# A nanobody against a polysaccharide deacetylase

The target is a polysaccharide deacetylase family protein from Enterobacterales, possibly just one domain of it.

Target sequence: MKRIHLSFDDGPHPVNTLQILETLKEYNIKATFFVLGERVKNYGSIVEEIIAEGHRVGNHTYDHKDLTTLSEQEITDEIRTTEKLIAQHAPVDHIIRPPYGSRNTKVNNGACNLNCVSACF

The binder is a 120-residue nanobody, numbered sequentially rather than by an antibody scheme.

Starting sequence: DVQLVESGGGLVQAGGSLGLSCAASGTSSNFFRMGWYRQAPGKQREMVATSLRDGTTAYADSAKGRFTISRDNAKNTVYLQMNSLKPEDTAVYYCNYKELSRTGASESYWGQGTQVTVSS

Backbone model:
């Protein structure tokens, strides 16, 4: 049987994410939310609601930069900073979705430096 | 059981103001999130304003600058002050309360709705 996995990027948004959560609850659907660290700083309680409703939270970097333009250290910092912010509100799931879908060896190496990344693309 | 009762709806002329309130009754007293939605005939229900547990408020673009959400946690009551009302604000307004259970599950509660009609 083929399963369909829903995911949403760029959140949490204080209106849009909440509307999505109510819709998913109405239809009893679970999803993965790839969140930006800069948004988690302001809306951590929404991350807590995402987890409470049985969804997963993934890492979408701190501020949505194209990781292929960064050094390995900068990539690690983007991911680690966001992971730390998520951990204040939710279990760390160690899944990452790069902005724009951009990947190369440097992005993969920077993510692997954290010893915690499972690819979710 | 938690029951939500909206009040304050009615008929108002364009440019006017209305204040809505929604009180929760029952055993729960520390709601995670309180907010207002509205549904116009033939349209999907949309969020208007929300008040998060930490006091943060957020507004749909259609409500920004005209509507103000506030809450009184001691009374388990949320308020929506609507100013500069327009005919397109005509809708049934619903309050929505969210809480986390002791086991971490979330519960969502909806009121029965109160009609707001804005005439030109």
């Amino acid at each position: 049987m083929k399963r369909i996995h829903l995911s949403f990027d760029d959140g949490p948004h204080p209106v849009n994410t909440l509307q999505i959560l109510e819709t998913l609850k109405e239809y009893n659907i679970k999803a993965t939310f790839f969140v930006l660290g800069e948004r988690v700083k302001n809306y951590g309680s929404i991350v807590e609601e995402i987890i409470a409703e049985g969804h997963r939270v993934g890492n979408h970097t701190y501020d949505h930069k194209d990781l292929t333009t960064l050094s390995e250290q900068e990539i690690t910092d983007e991911i680690r900073t966001t992971e730390k912010l998520i951990a204040q509100h939710a279990p760390v799931d160690h899944i990452i979705r790069p902005p724009y879908g951009s990947r190369n060896t440097k992005v993969n190496n920077g993510a692997c430096n954290l010893n915690c990344v499972s690819a979710c693309f | 059981d938690v029951q939500l009762v909206e009040s304050g709806g009615g008929l108002v002329q364009a440019g006017g103001s209305l204040g809505l309130s929604c009180a929760a009754s029952g055993t729960s007293s520390n709601f995670f999130r309180m907010g207002w939605y509205r549904q116009a005939p033939g349209k999907q229900r949309e969020m208007v304003a929300t008040s998060l547990r930490d006091g943060t408020t957020a507004y749909a673009d259609s409500a920004k600058g005209r509507f103000t959400i506030s809450r009184d946690n001691a009374k388990n009551t949320v308020y929506l002050q609507m100013n500069s009302l327009k005919p397109e604000d005509t809708a049934v307004y619903y309050c929505n309360y969210k809480e986390l259970s002791r086991t971490g599950a979330s519960e969502s509660y909806w009121g029965q709705g109160t009609q707001v009609t804005v005439s030109s």

The site is largely helical. One stretch of the target offers hydrophobic P14, V15 and L18, followed by E22 and K25. Another runs from N42, Y43 and S45 to the acidic E48, E49 and E53. The binder's three variable loops, CDR1 to CDR3, all touch this surface, as does its framework.

Every structure and binding outcome here is a computer prediction, not a measurement. Each mutant is built on the current lead and compared with it, beginning with the starting design.

## The CDR3 edge and the CDR2 strand

Problem: Is the G104S mutant, changed in CDR3, a better binder than the current lead?

Solution: No, they are predicted to be on par, so the lead stays. G104 only grazes target A52, and serine makes no steady contact. Its hydroxyl seems to have no partner at this edge of the interface.

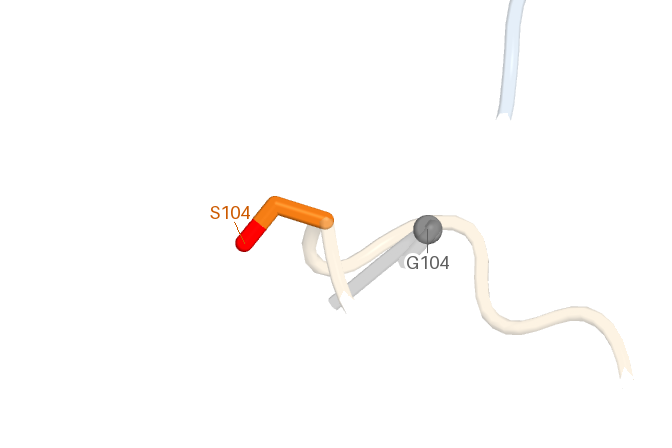
G104S, with no target residue near enough to draw; close-ups show old side chains in gray, new ones in orange and target residues in blue. Each close-up shows one of several predicted models, with close polar atoms joined by dashes; the text follows the consensus of the predictions, so the two can differ.

Problem: Does A58G, in CDR2, give a stronger binder, a weaker binder or no change?

Solution: A stronger binder, by prediction, and it becomes the lead. A58 packs against target P14, whereas glycine just brushes P14 and V15. Lost contact does not explain a gain, but removing the methyl group may relieve crowding or free the backbone.

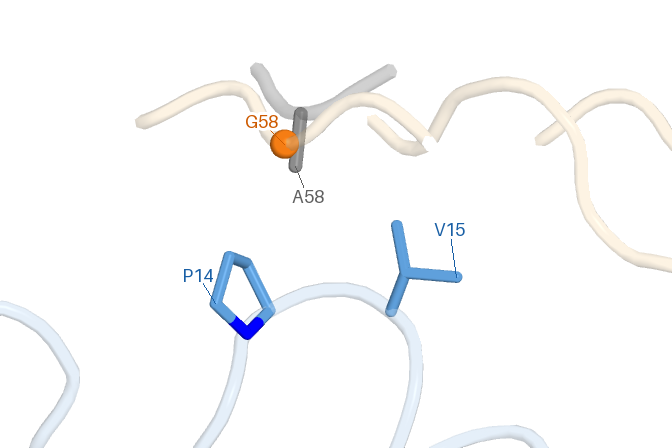
A58G beside target P14 and V15.

Problem: Suppose we introduce T56Q+Y59I in CDR2. What happens to binding?

Solution: Predicted binding increases, and both changes carry forward. T56 rests on target Y43, while the longer, polar glutamine reaches N42 as well. Binder L52 also settles against Y43. Position 59 hardly touches target V15 either way, so Q56 is the likelier contributor, though it is not tested alone.

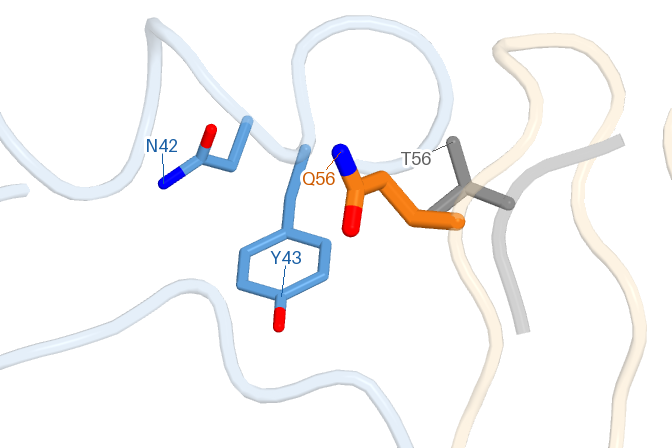
T56Q with target N42 and Y43.

Problem: Would F32M+G58K, in CDR1 and CDR2, outcompete the current lead?

Solution: No, it is expected to lose badly. F32 lies against target S45, E48 and E49, but the mutant cannot be placed reliably, so its contacts are unknown. A long lysine may not fit where glycine sits, although the methionine could also be responsible.

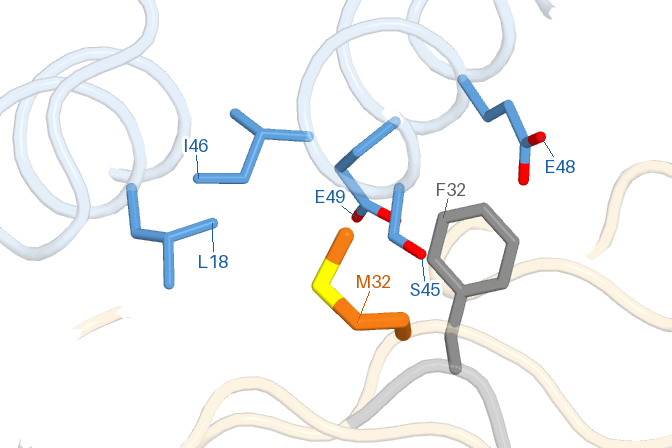
F32M near target L18, S45, I46, E48 and E49.

Problem: Does I59V bind better than the current lead?

Solution: No, the two are modelled as about equal, and I59 stays. Both side chains only skim target V15, so trimming a carbon probably removes little that the interface uses.

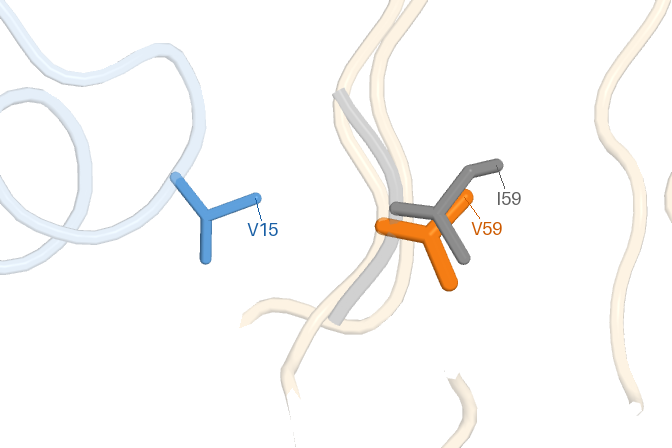
I59V beside target V15.

## Along the acidic helix

Problem: Where does R33T+R53H, in CDR1 and CDR2, belong: stronger, weaker or unchanged?

Solution: Weaker, in the prediction, so it is dropped. R33 packs on target L18 and forms salt bridges with E22 and E49, while threonine scarcely reaches E49. Histidine at 53 touches target S45 but loses arginine's salt bridge to E48. Giving up positive charge against an acidic surface is a plausible cause, though the two changes cannot be separated.

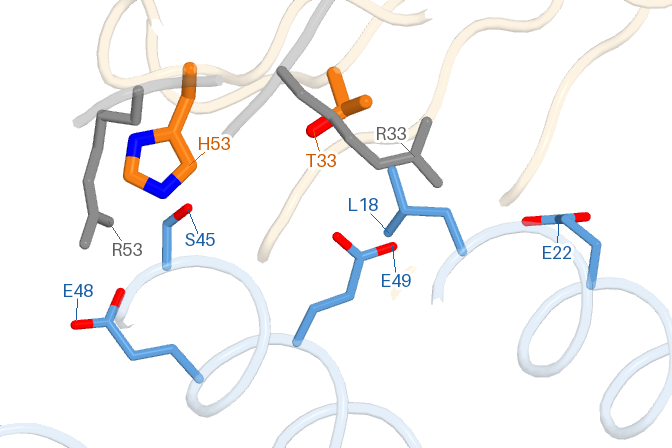
R33T+R53H with target L18, E22, S45, E48 and E49.

Problem: What happens to binding with F32Y+S106H, in CDR1 and CDR3?

Solution: Computed binding stays put, and so does the lead. Tyrosine adds hydrogen bonds to the target backbone at S45 and E49 but no longer packs on E48. Histidine gives up serine's hydrogen bonds to target K25 and E53 and leans on E49 instead. Gains and losses may cancel, or neither may matter much.

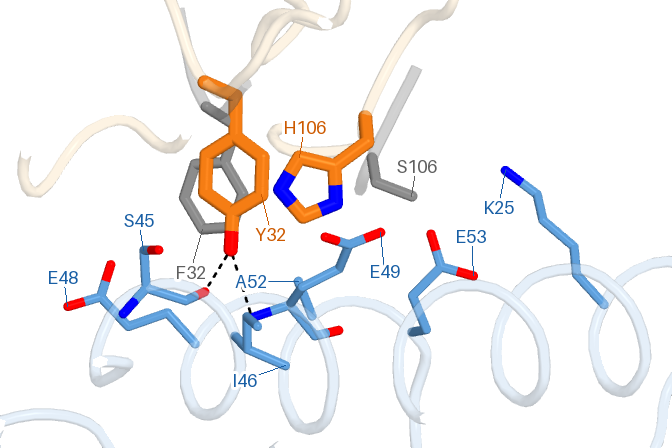
F32Y+S106H among target K25, S45, I46, E48, E49, A52 and E53.

Problem: Would the R53K mutant beat the current lead to the target?

Solution: Plausibly yes: it is predicted to bind better and takes the lead. Lysine keeps the salt bridge to target E48 and adds packing on S45, while binder F32 picks up target A52. The charge is the same, so the gain may come from how the side chain fits among its neighbours.

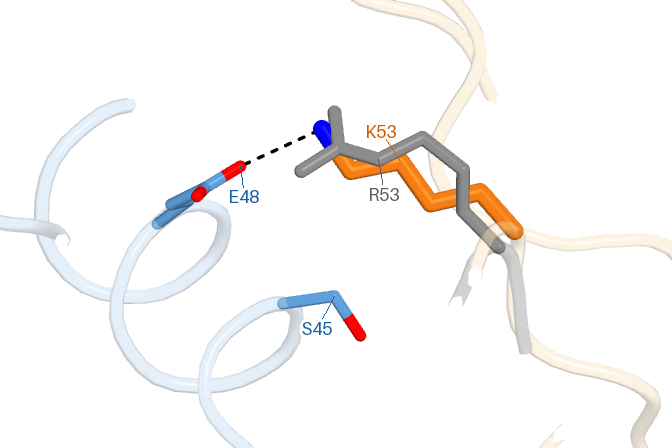
R53K with target S45 and E48.

Problem: Is Q56E+S106N an improvement on the current lead?

Solution: No, predicted binding is much the same, and neither change is kept. Glutamate, shaped like glutamine, still packs on target N42 and Y43, suggesting that reach matters more than charge there. Asparagine loses serine's hydrogen bonds to target K25 and E53 with no evident cost to the pair.

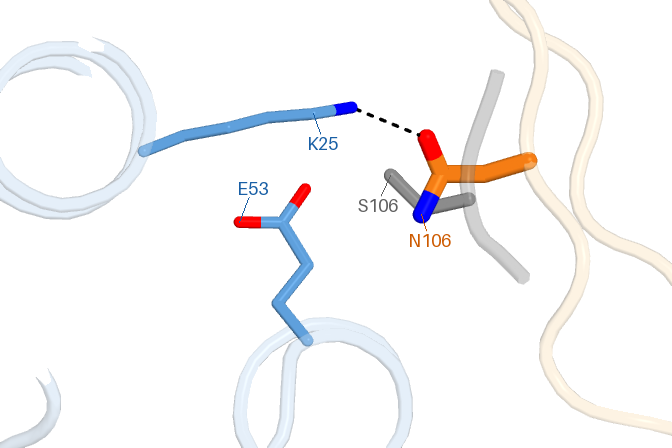
S106N near target K25 and E53.

Problem: Is G58E a stronger binder, a weaker one or no different?

Solution: A far weaker one, as modelled, and it is discarded. Glycine sits at the very edge of target P14 and V15, and with glutamate no dependable binding arrangement emerges. This single change suggests that a long, charged side chain has no place beside that hydrophobic patch.

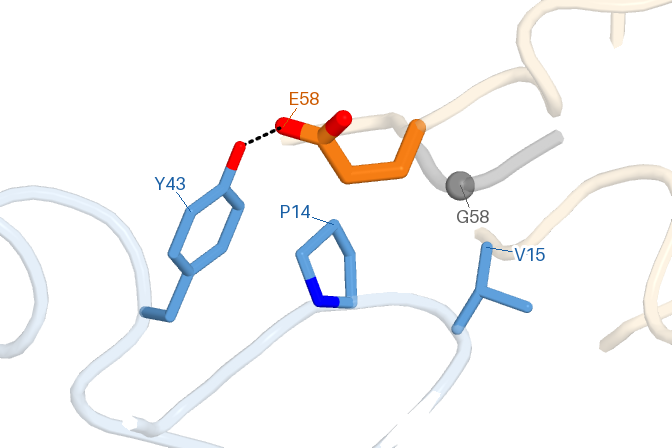
G58E near target P14, V15 and Y43.

Problem: If we introduce F32L+K53R, how does binding respond?

Solution: It is predicted to increase, making this the new lead. F32 covers target E48, E49 and A52, while the smaller leucine lies on S45 and E49. The restored arginine keeps lysine's contacts with S45 and E48. Binder D54 now packs on target N42 and Y43 and hydrogen-bonds to the G44 backbone, so CDR2 may seat better. Since lysine does better alongside F32, the preferred residue at 53 may depend on position 32, or leucine may supply the gain.

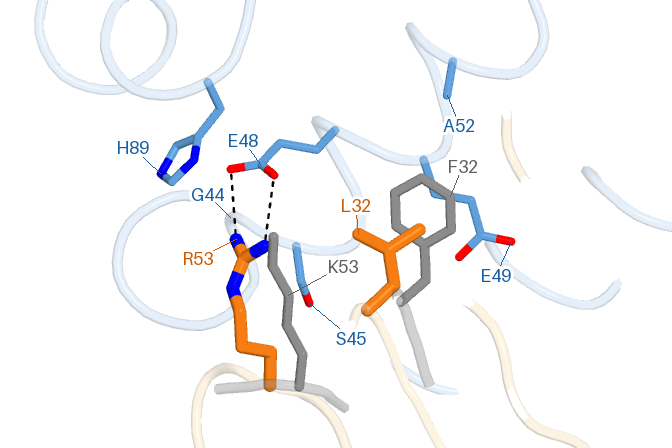
F32L+K53R with target G44, S45, E48, E49, A52 and H89.

## CDR2 and CDR3 across the site

Problem: Would T50A+K98T, in CDR2 and CDR3, outcompete the current lead?

Solution: Plausibly not; the prediction has them evenly matched, and the lead holds. Position 50 has little contact with target P14 and L18 in either form. Threonine at 98 loses lysine's salt bridges to target E49 and E53, but also its unfavourable closeness to target K25. That relief, and a new salt bridge from binder framework R45 to target E22, may offset the loss.

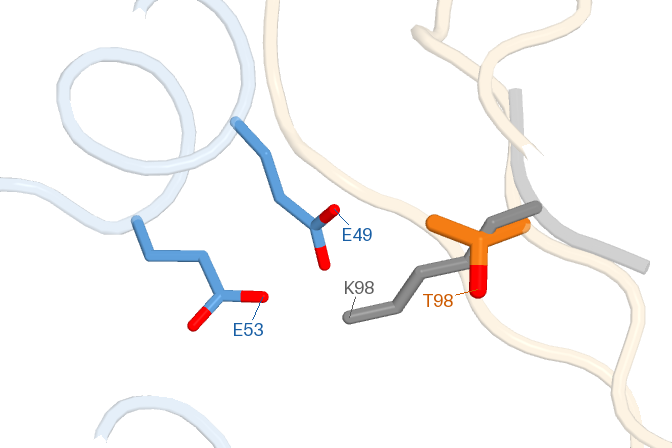
K98T near target E49 and E53.

Problem: Is Q56V+G58A a better binder than the current lead?

Solution: No, it is predicted to be poorer and is set aside. Valine keeps the contact with target Y43 but loses glutamine's packing and hydrogen bond with N42. Alanine again presses on target P14. Either could hurt, and the result agrees with the earlier preference for glycine at 58.

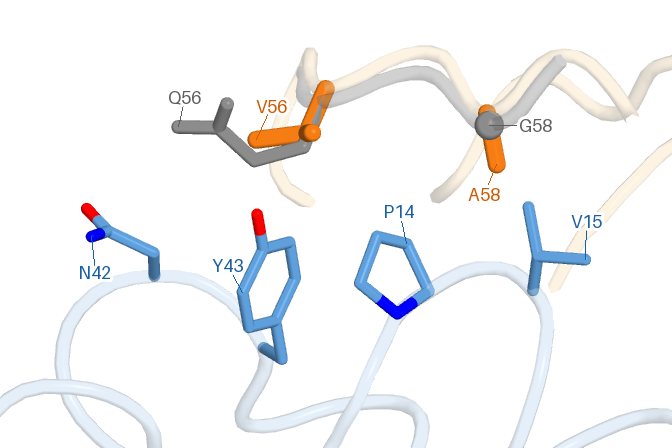
Q56V+G58A with target P14, V15, N42 and Y43.

Problem: Which bin suits R53W+G58I: stronger, weaker or no change?

Solution: Much weaker, by computation, so the lead is unchanged. Tryptophan touches target S45 but cannot form the salt bridge to E48. Isoleucine packs on target P14 and V15, while binder L32 loses its hold on S45 and E49. The blame cannot be divided, but hydrophobic bulk at 58 may displace the binder rather than anchor it.

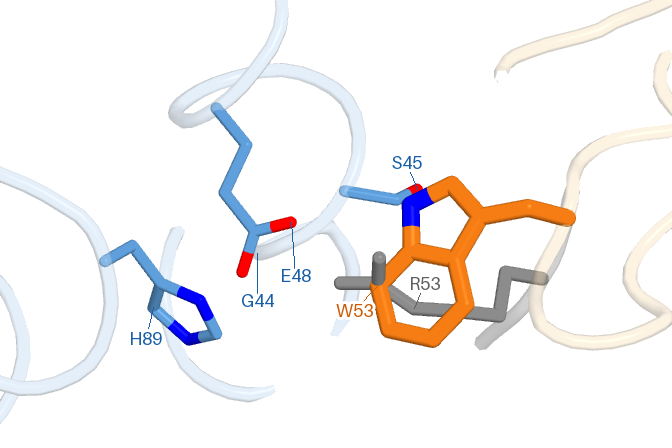
R53W near target G44, S45, E48 and H89.

Problem: What does introducing I59F do to binding?

Solution: Predicted binding holds steady, and I59 is retained. The ring, like isoleucine and valine, makes only glancing contact with target V15. This position appears to tolerate hydrophobic side chains of quite different sizes.

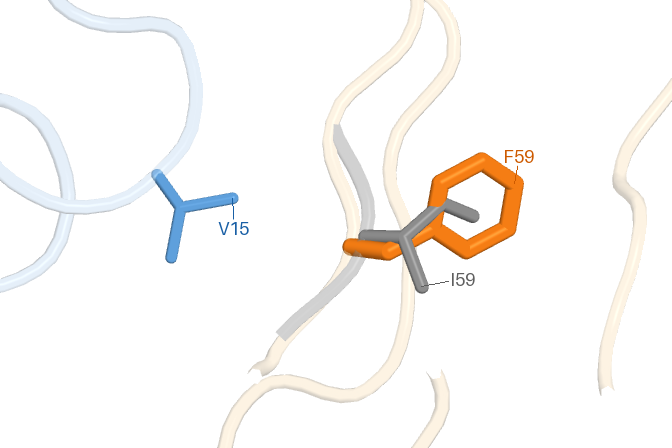
I59F beside target V15.

Problem: Would R53N+G104I win against the current lead?

Solution: No, it is expected to lose, and it goes no further. The short, neutral asparagine gives up the salt bridge to target E48 and hardly meets S45. Neighbouring binder D54 loses its packing on target N42 and Y43. Isoleucine at 104 stays as marginal to target A52 as glycine, so position 53 is the likelier cause.

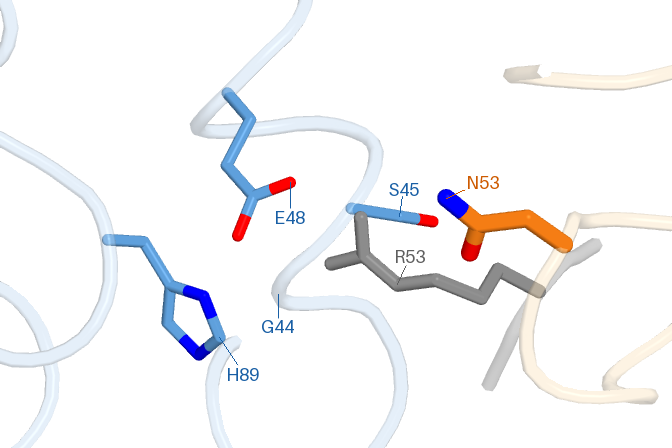
R53N near target G44, S45, E48 and H89.

Problem: Does A105W, in CDR3, make a better binder?

Solution: No, it is modelled as level with the current lead, which stays. Alanine just grazes target A52, whereas tryptophan packs on A52 and E53. However, binder S106 stops packing on E53 and Q56 loses its hydrogen bond to target N42, so the ring may only trade some contacts for others.

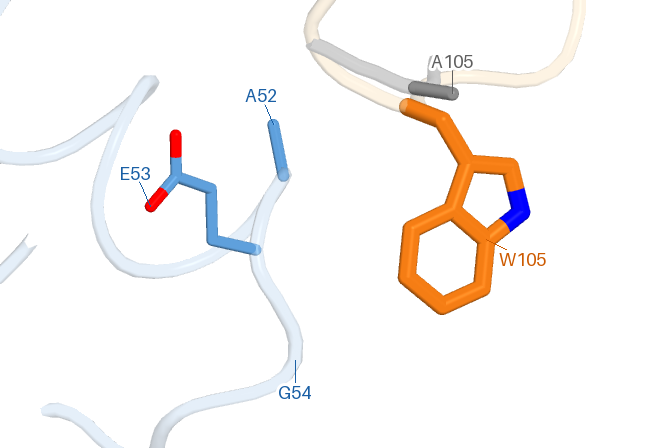
A105W with target A52, E53 and G54.

Problem: Is R53D+K98Y stronger, weaker or unchanged?

Solution: Far weaker, in the prediction, and it is not kept. Aspartate hydrogen-bonds to target S45 but puts a negative charge where arginine pairs with E48. Tyrosine packs on target E49 and E53 and hydrogen-bonds to E53, replacing lysine's salt bridges. Since an earlier mutant tolerates losing K98, the charge reversal at 53 is the stronger suspect, though tyrosine's bulk may contribute.

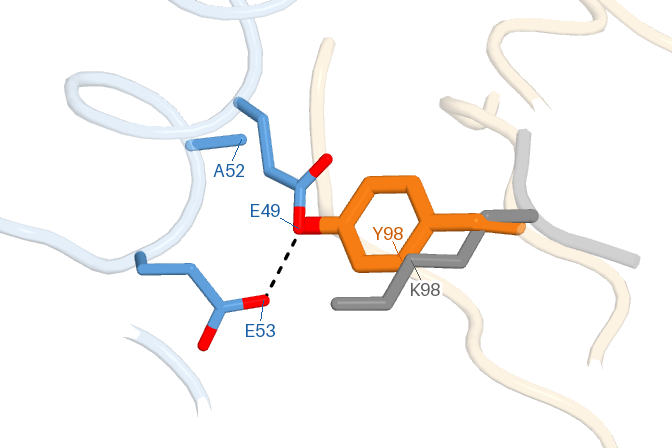
K98Y with target E49, A52 and E53.

## The whole interface

The best design is the lead established by F32L+K53R, which differs from the start by F32L+T56Q+A58G+Y59I. It is predicted to bind far better than the starting design, with a confidently modelled interface.

Final sequence: DVQLVESGGGLVQAGGSLGLSCAASGTSSNFLRMGWYRQAPGKQREMVATSLRDGQTGIADSAKGRFTISRDNAKNTVYLQMNSLKPEDTAVYYCNYKELSRTGASESYWGQGTQVTVSS

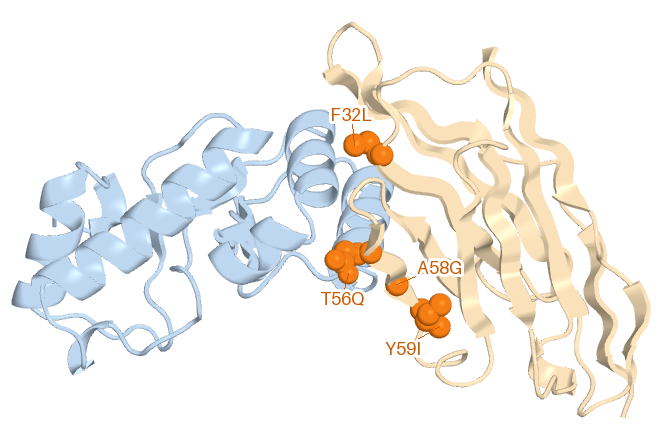
The final complex, with the target in pale blue, the binder in pale orange and side chains that differ from the start as orange spheres.

The predictions favor positive charge facing the target's acidic helix. Binder position 53 wants arginine or lysine to pair with target E48, and every mutant with anything else there does worse, though always alongside another change. Binder R33, bridging to target E49, also looks worth keeping, while K98 appears more replaceable.

Around these charges, the favored design has leucine at 32 against target S45 and E49, and a long polar residue at 56 reaching N42 and Y43. Binder L52 and D54 complete the CDR2 contact, while framework M47 covers target V15 and L18 and framework Y37 hydrogen-bonds to E22. These supporting residues are never varied.

At binder position 58, beside target P14 and V15, the predictions favor glycine, with no side chain at all. Positions 59 and 104 to 106 look tolerant and offer little gain among the changes tried. The things to avoid are bulk at 58 and a neutral or acidic residue at 53.